Student: How does an antibody grip a surface where greasy side chains and exposed backbone lie among both acidic and basic residues? That is the problem posed by this site on a globin from Sulfurimonas sp.

The target, possibly one domain of the protein, is: MSNFKITPTVFGQRPDFPKPNPEFMKAIGGEKGMQELFDKFYDMVSQSDIAHFFPQDEEEMNEVKKRNTLYFIEFFGGAKKYSSLAGKSMDVIDMHIGFSITEKARWAWLGVVEDLLQDLDIDDNLKQGFWDTFESFSKWTVNRDTIVKSYEDLVKL

The starting antibody Fv is: VH: EVQLVESGPSLVKPSQTLSLTCSVTGDSITDAYWNWIRKFPGNKLEFMGYIDYSGKPHYKPSLKSRISITRDTSKNQYFLQLNSVTAEDTATYYCARGDQPYNSWRYVLVYWGQGTSVTVSS VL: DIQMTQTTSSLSASLGDGITISCRASQDNGSLVNWYQQKPDGTVKLLIYYDYFLQSGVPSRFSGSGSGTDYSLTISNLEQEDIATYFCQQQHFRRLTFGGGTKLEIK

Modelled complex:
Amino acid sequence: MSNFKITPTVFGQRPDFPKPNPEFMKAIGGEKGMQELFDKFYDMVSQSDIAHFFPQDEEEMNEVKKRNTLYFIEFFGGAKKYSSLAGKSMDVIDMHIGFSITEKARWAWLGVVEDLLQDLDIDDNLKQGFWDTFESFSKWTVNRDTIVKSYEDLVKL
Amino acid sequence: EVQLVESGPSLVKPSQTLSLTCSVTGDSITDAYWNWIRKFPGNKLEFMGYIDYSGKPHYKPSLKSRISITRDTSKNQYFLQLNSVTAEDTATYYCARGDQPYNSWRYVLVYWGQGTSVTVSS
Amino acid sequence: DIQMTQTTSSLSASLGDGITISCRASQDNGSLVNWYQQKPDGTVKLLIYYDYFLQSGVPSRFSGSGSGTDYSLTISNLEQEDIATYFCQQQHFRRLTFGGGTKLEIK
């Protein structure tokens, strides 16, 4: 039933991504379920082709897990704990400007998302919605397969 | 207009503790990331650690057993302690402020102090 | 740990020339490269951040380039004030690593 298709990032043709469906978070057990989901996700990332983009130290990795889980809980309509951190932006371009993100890295990341979703015992429509959101969301993170001379270049893509 | 000034002893005996102060003006140390960097004879730079906006320190692993970074928000100062020094700790020590462009989680070292020279010798 | 290598330790050039300083990261870990200038009096200044972005107050004759593991700082139209040592730097989470430096002299 699920169709987890990846389409290439095309600068100038990045569509707005679908709003995250808050029913996804409800279906997996609320904010606690999201914490468990992203804990599993980052464990899978640590064994993937993109592991080197993340901390090798356990304490540092736990901090990444914690803050990114706060982001995704808020993104799905939960508690607004990420945006209440001093000086932090929910903007996907801002969050990734300090990292080198290529289309190859995006495809690897989405591969981990696919594996994560296949293990969930929830409605296939909720899995598909999550995929559709992050397949599009991740296109806005790619910042190295283009000529970038300023922040404004990234915003206009 | 942000300024950082290092102060402390210029000579420390081996096995003693090196203690340095960074005095900050033009902004509050409760924002940003406050670093200690040192430059060895021969011009090699080494990151030592930082204290973050919440007052939590983070250290280079090779120094973790003998380094301490703390702050005093009422004086707008932060500090380096390096225990059990040897001649290999002879360096110029810099404090530096890490700013986060676009409020991302990565930072860059925009403001540096002038540096203070420390010799470890008997 | 990521190692940053500047194979050229010193360069000599004439006023008005262009030069390029190279920096290599030991692996591509998704981190970006920053460039710093240290003048002979010891003062340190950020020039370029996140590979390409020119820091406020830095002349446009400075530019950064590169991708993956290979990065460069280019200085065009050299001026006397450019006498300095230039360092590349990378951050991977809590770990900051500097290159060995390239000393520029102007004859």
């Amino acid at each position: 039933m699920s169709n987890f298709k990846i389409t290439p990032t095309v600068f100038g043709q990045r569509p707005d991504f679908p709003k995250p469906n808050p029913e996804f978070m409800k279906a997996i057990g609320g904010e606690k379920g999201m914490q468990e989901l992203f804990d599993k996700f980052y464990d899978m990332v640590s064994q993937s082709d993109i592991a080197h983009f993340f901390p090798q130290d356990e304490e540092e990795m736990n901090e990444v897990k914690k803050r990114n889980t706060l982001y995704f809980i808020e993104f799905f309509g939960g508690a607004k704990k990420y945006s209440s951190l001093a000086g932090k932006s929910m903007d996907v371009i801002d969050m990734h400007i300090g990292f080198s993100i290529t289309e190859k890295a995006r495809w690897a990341w989405l591969g981990v998302v696919e594996d994560l979703l296949q293990d969930l015992d929830i409605d296939d429509n909720l899995k598909q919605g999550f995929w559709d959101t992050f397949e599009s969301f991740s296109k806005w993170t790619v910042n190295r397969d283009t000529i970038v001379k300023s922040y404004e270049d990234l915003v206009k893509l | 207009e942000v300024q950082l000034v290092e102060s402390g002893p210029s000579l420390v005996k081996p096995s003693q503790t090196l203690s340095l102060t960074c005095s900050v003006t033009g902004d509050s140390i409760t924002d940003a990331y406050w670093n200690w960097i040192r430059k060895f004879p021969g011009n090699k730079l080494e990151f030592m650690g930082y204290i973050d906006y919440s007052g939590k320190p983070h250290y280079k692993p090779s120094l973790k057993s003998r380094i301490s970074i703390t702050r005093d928000t009422s004086k707008n100062q932060y500090f380096l302690q390096l225990n059990s020094v040897t001649a290999e700790d002879t360096a110029t020590y810099y404090c530096a402020r890490g700013d986060q462009p676009y409020n991302s989680w990565r930072y860059v070292l925009v403001y540096w102090g002038q540096g203070t020279s420390v010799t470890v010798s008997s | 740990d990521i190692q940053m290598t500047q194979t050229t330790s010193s360069l000599s050039a004439s006023l008005g020339d262009g030069i390029t300083i190279s920096c290599r990261a030991s692996q591509d870990n998704g981190s970006l490269v920053n460039w710093y200038q240290q003048k002979p009096d010891g003062t340190v200044k950020l020039l370029i951040y996140y590979d390409y972005f020119l820091q406020s107050g830095v002349p446009s004759r400075f530019s950064g380039s590169g991708s993956g593991t290979d990065y460069s700082l280019t200085i065009s139209n050299l001026e006397q004030e450019d006498i300095a040592t230039y360092f590349c730097q990378q951050q991977h989470f809590r770990r900051l690593t500097f290159g060995g430096g390239t000393k520029l002299e102007i004859k």

Tutor: Every structure and binding outcome here is predicted rather than measured. Numbering is sequential along each chain. Binder residues are marked VH or VL, and unmarked ones belong to the target.

Student: Does the VL L32->P variant hold on to the target more tightly?

Tutor: Yes, by prediction, so it becomes the best design so far. In CDR-L1, leucine lies against target G98, F99 and S100, while proline touches only G98. Elsewhere, VL D51 gains a hydrogen bond to S100 and the VH S104 backbone gains one to K88, though VH R106 loses its bond to G98. Proline restricts the backbone, which may help seat the surrounding loops.

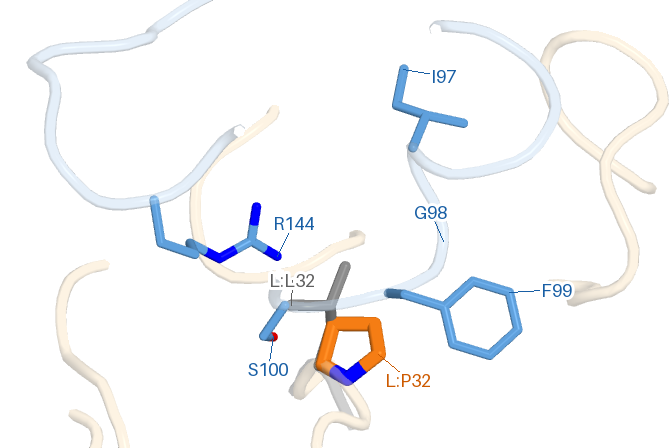
VL L32->P is shown near target G98, F99 and S100, with the old side chain gray, the new one orange and target residues blue. Here and below, any dashes link polar atoms that lie close in one sampled model; the discussion ignores those that don't recur across predictions.

Student: What would you anticipate from VH Y102->E / VL D28->N / VL P32->E?

Tutor: A steep predicted decline, with no reliable bound arrangement. Beforehand, VH Y102 in CDR-H3 rests on target D94, I97 and Y151, VL D28 contacts H52 and F53, and VL P32 touches G98. Glutamate beside D94 could be repelled, but the mutations cannot be judged separately.

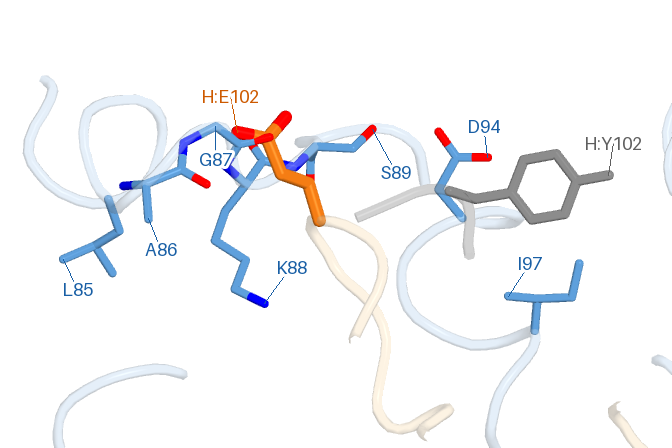
VH Y102->E is overlaid on the earlier pose near target K88, D94 and I97.

Student: Can VL G30->P / VL F53->H / VL F93->H out-bind the best design so far?

Tutor: No, it is predicted to fall far short, and its placement is uncertain. VL G30 normally makes a backbone-to-backbone hydrogen bond with target S100, which proline might disturb. The more polar histidines replace rings lying on largely nonpolar patches: VL F53 around I97 and V148, and VL F93 on F54, P55, V64 and F99. Any of these could matter.

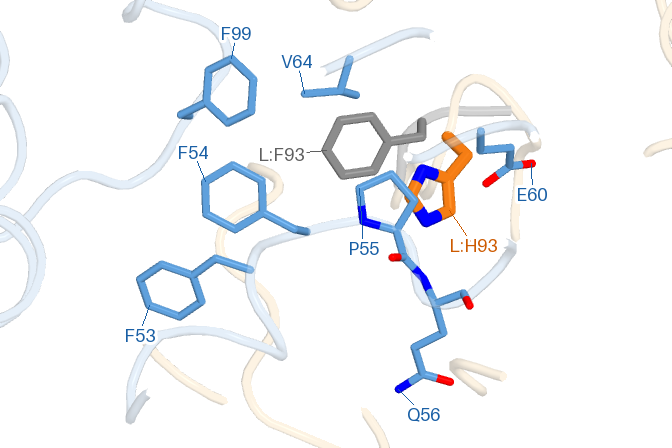
VL F93->H is overlaid on the earlier pose among target F54, P55, V64 and F99.

Student: Does VH R106->G tighten the hold?

Tutor: Seemingly not; the modelled grip loosens greatly, and no trustworthy complex emerges. This CDR-H3 arginine lies along target G98 and F99. Its long side chain offers packing surface as well as charge, so glycine probably leaves a gap and a floppier loop.

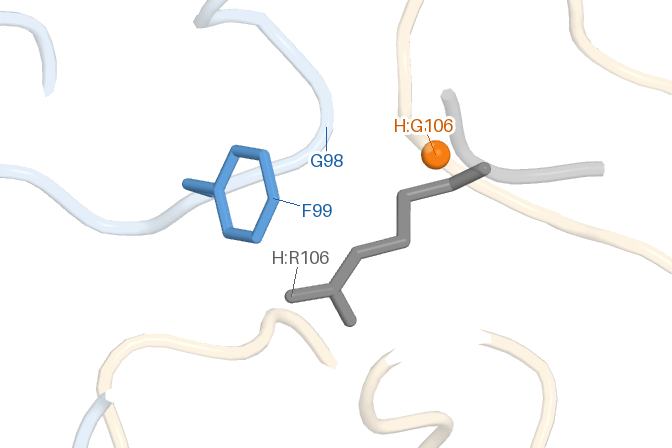
VH R106->G is shown beside target G98 and F99.

Student: What would you expect of VH R106->V / VL G30->P / VL Y52->H?

Tutor: A large drop in predicted binding, again without a dependable pose. Valine may not reach G98 and F99, and proline may disrupt the bond to S100. The tyrosine replaced in CDR-L2 sits against target R144 and V148, hydrogen bonding to R144 and the N143 backbone. The blame cannot be divided.

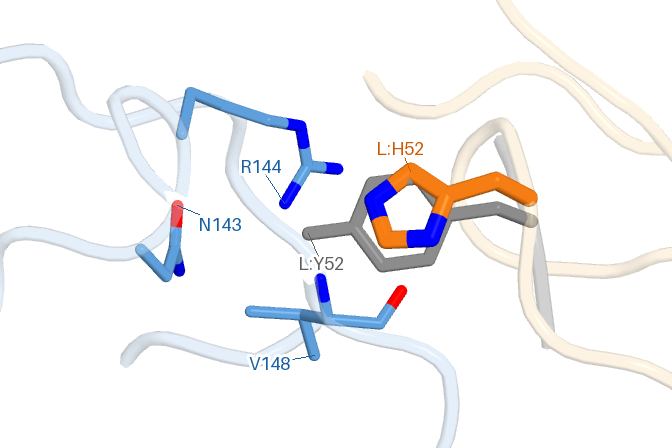
VL Y52->H is overlaid on the earlier pose near target N143, R144 and V148.

Student: Can VH N103->G / VL F93->Y / VL R94->S beat the best design so far?

Tutor: Yes, the prediction says it can, and all three are carried forward with VL P32. VH N103 bonded to the target G87 backbone, whereas glycine uses its own backbone to bond to K88. In CDR-L3, tyrosine keeps the ring on F54, P55 and V64, trades F99 for target F53, and hydrogen bonds to that residue's backbone. Serine gives up arginine's salt bridge with E63 but bonds to E60 through both side chain and backbone. These hydrogen bonds may explain the gain, though the credit belongs to the set.

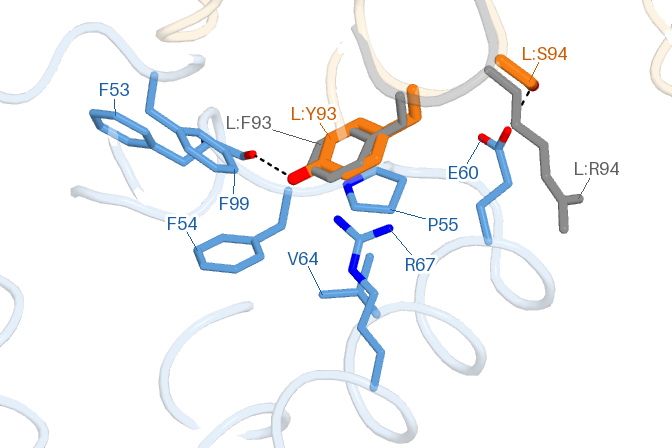
VL F93->Y / VL R94->S is shown with target F53, F54, P55, E60 and V64.

Student: Does VH G103->D grip more firmly?

Tutor: Seemingly not; its computed grip loosens. In place of glycine's backbone bond, aspartate forms a salt bridge with target K88 and hydrogen bonds to Y82, S89 and M95. But VH S104 loses its bond to K88, and VH W105 exchanges Y82 and L85 for V64 and F99. Disturbing those neighbours may cost more than the new bonds return.

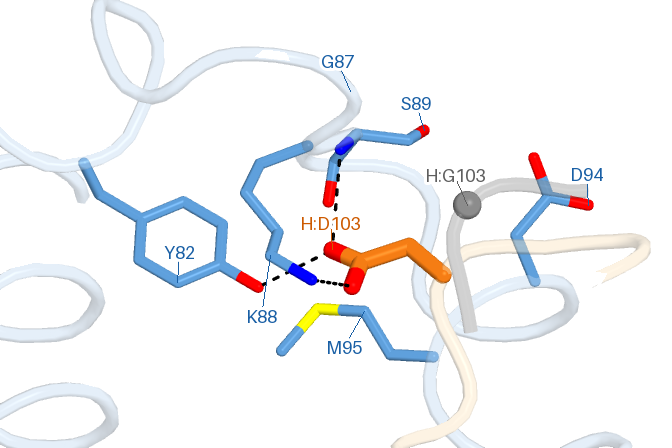
VH G103->D is shown near target Y82, K88, S89 and M95.

Student: If you tried VL S94->P, what would you anticipate?

Tutor: A sharp decline in modelled binding. Proline still touches target E60, but has neither the hydroxyl nor the backbone NH of serine, and the hydrogen bonds disappear. Next door, VL Y93 loses its bond to target F53. This stretch appears to benefit from hydrogen-bond donors.

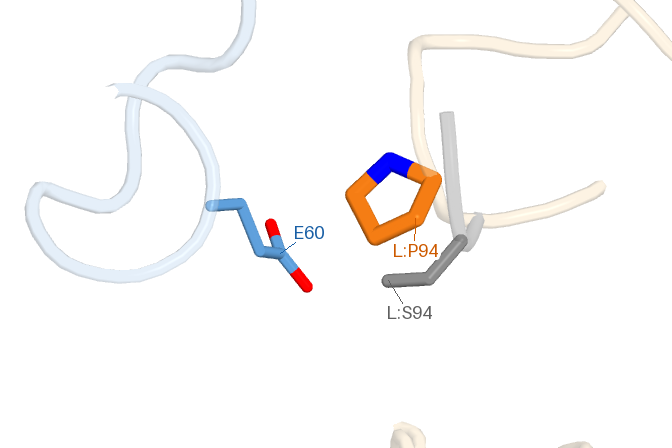
VL S94->P is shown beside target E60.

Student: Can VH Q100->H out-bind the best design so far?

Tutor: No, it falls short in the prediction. Both glutamine and histidine hydrogen bond to target K88 from CDR-H3. VL S94 loses its backbone bond to E60, but the local contacts do not explain the decline.

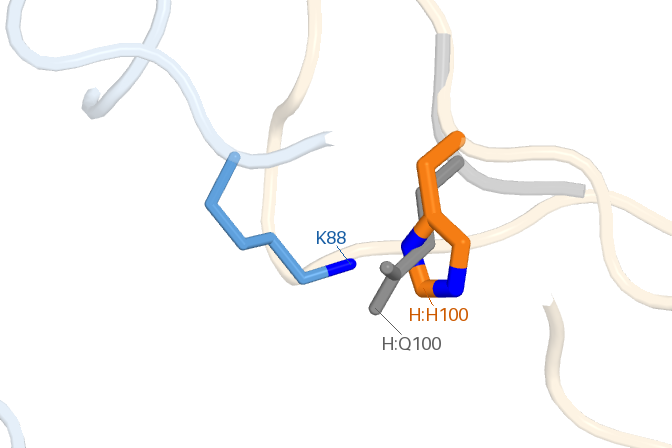
VH Q100->H is shown beside target K88.

Student: Does VH Y102->R / VL P32->S / VL Y93->I hold on more tightly?

Tutor: Seemingly not; the predicted hold is far weaker. Arginine gains a salt bridge with target D94 but loses tyrosine's contact with I97. Serine hydrogen bonds to G98, where proline simply rested. Isoleucine touches P55 and E60, giving up target F53, F54 and V64. The added polar bonds apparently cannot make up for the lost rings, though no single cause is isolated.

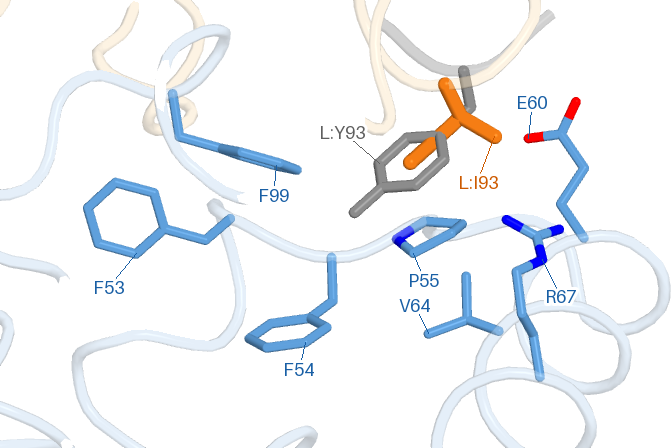
VL Y93->I is shown among target F53, F54, P55, E60 and V64.

Student: What outcome would you expect from VL H92->W?

Tutor: A decline in computed binding. This CDR-L3 histidine only grazes target H52 through P55, while tryptophan presses against F53, F54 and P55. VL R95 gains a salt bridge with E60, but VL S94 loses its backbone bond there. The extra bulk may nudge the loop out of its better fit.

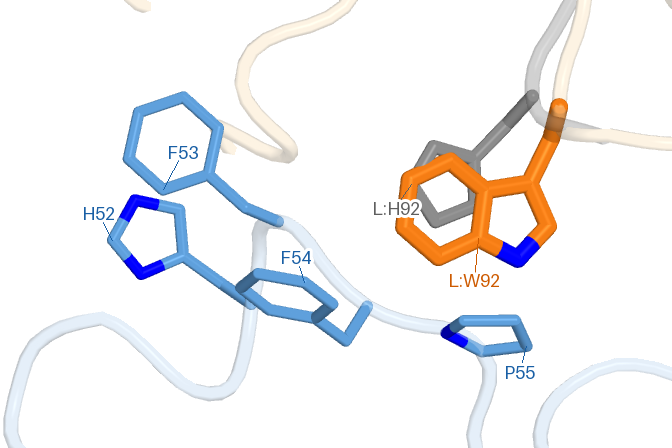
VL H92->W is shown near target H52, F53, F54 and P55.

Student: Can VH W105->H / VL Y52->R / VL Y93->I outdo the best design so far?

Tutor: No, it is predicted to fall far behind, with no credible docking. VH W105 had rested on target R67, L85 and K88 and bonded to Y82, a span histidine may be too small to cover. Arginine would bring positive charge near R144, and isoleucine removes the ring by F54. Each is a plausible contributor.

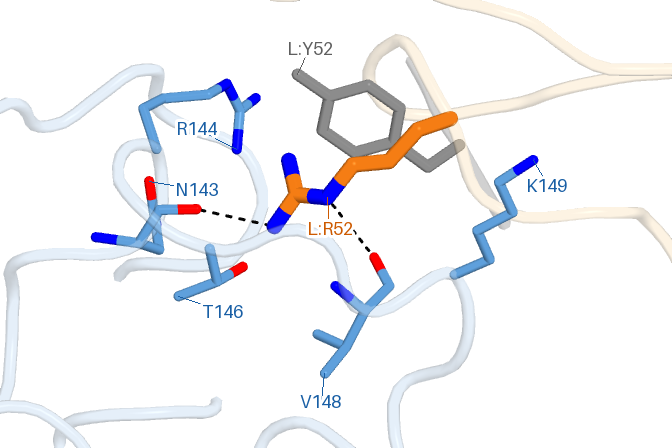
VL Y52->R is shown near target R144, V148 and K149.

Student: Does VL Y93->L alone strengthen the grip?

Tutor: Seemingly not; predicted binding falls steeply, and the binder cannot be placed with confidence. Leucine is greasy, but lacks the flat ring that covers target F53, F54, P55 and V64, and the hydroxyl that bonds to the backbone there. Hydrophobicity alone seems insufficient.

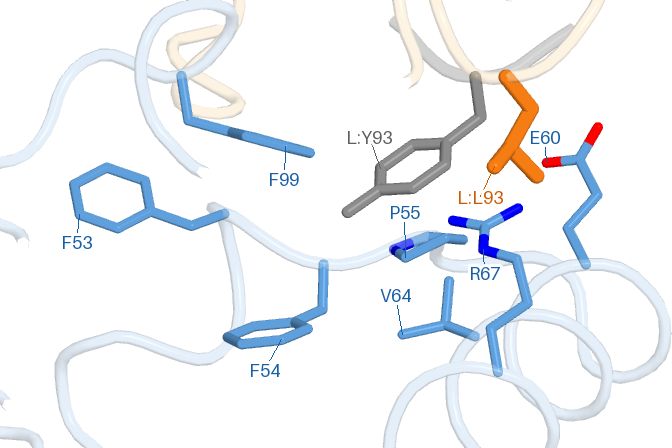
VL Y93->L is shown among target F53, F54, P55 and V64.

Student: What would you anticipate for VL Y52->N?

Tutor: A predicted decline. Asparagine gains a hydrogen bond to the target V148 backbone but gives up tyrosine's packing against R144 and V148. The broad ring is probably worth more than that bond.

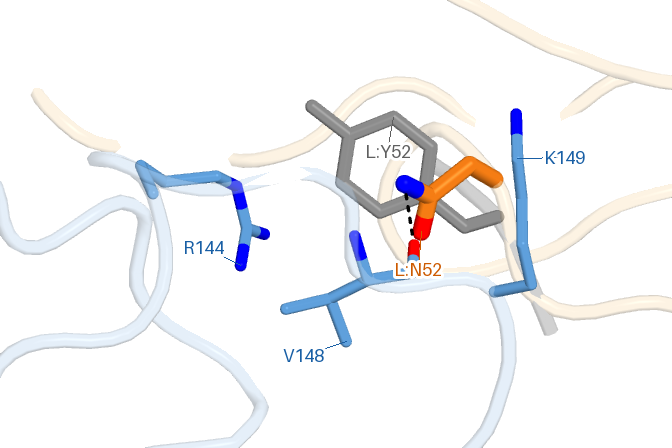
VL Y52->N is shown beside target R144, V148 and K149.

Student: Can VL F53->I out-bind the best design so far?

Tutor: Yes, it is predicted to, and the mutation is kept. In CDR-L2, phenylalanine touches target I97, V148, K149 and S150, while isoleucine retains only I97. A smaller side chain might fit more comfortably, but the contacts do not account for the gain.

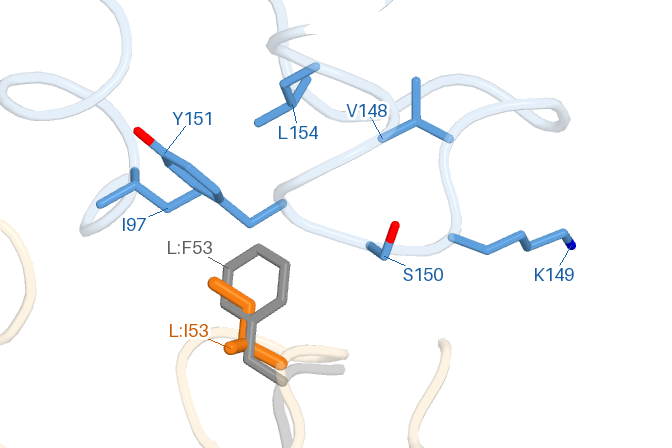
VL F53->I is shown near target I97, V148, K149 and S150.

Student: Which design comes out best overall?

Tutor: The one carrying VH N103->G / VL L32->P / VL F53->I / VL F93->Y / VL R94->S. It is predicted to bind far better than the start, with a confidently modelled interface.

Its sequence is: VH: EVQLVESGPSLVKPSQTLSLTCSVTGDSITDAYWNWIRKFPGNKLEFMGYIDYSGKPHYKPSLKSRISITRDTSKNQYFLQLNSVTAEDTATYYCARGDQPYGSWRYVLVYWGQGTSVTVSS VL: DIQMTQTTSSLSASLGDGITISCRASQDNGSPVNWYQQKPDGTVKLLIYYDYILQSGVPSRFSGSGSGTDYSLTISNLEQEDIATYFCQQQHYSRLTFGGGTKLEIK

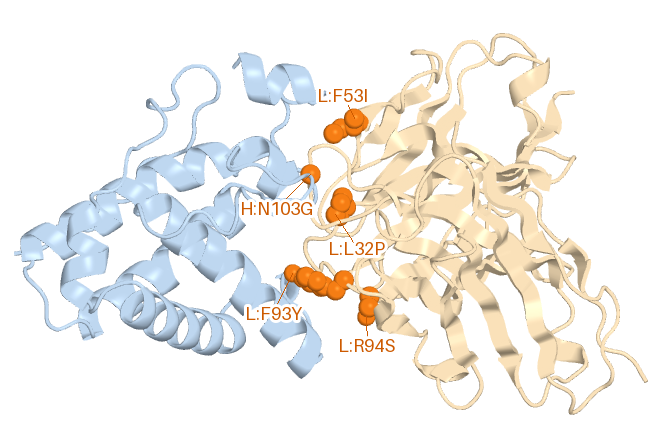
The whole final complex is shown with the target pale blue, the binder pale orange and side chains that differ from the start as orange spheres.

Student: So what does this target want from a binder?

Tutor: The predictions favor aromatic rings at VL Y93, on the patch around target F54 and P55, and at VL Y52, against R144 and V148. Along target I97 to F99, they favor the long side chain of VH R106, with compact, nonpolar VL P32 and VL I53. VH Y102 and VH W105 also supply broad contacts, though their replacements appear only alongside other mutations.

For the charged residues, the favored design offers hydrogen bonds: VL S94 to E60, and VH Q100 and the backbones of VH G103 and VH S104 to K88. It also keeps salt bridges from VH K56 to E59 and from VL D51 to R144.

The predictions argue against leucine in place of VL Y93, asparagine for VL Y52, proline for VL S94, tryptophan for VL H92, histidine for VH Q100 and glycine for VH R106. They also suggest distrusting a new salt bridge, like that of VH D103, when neighbouring contacts are lost along with it.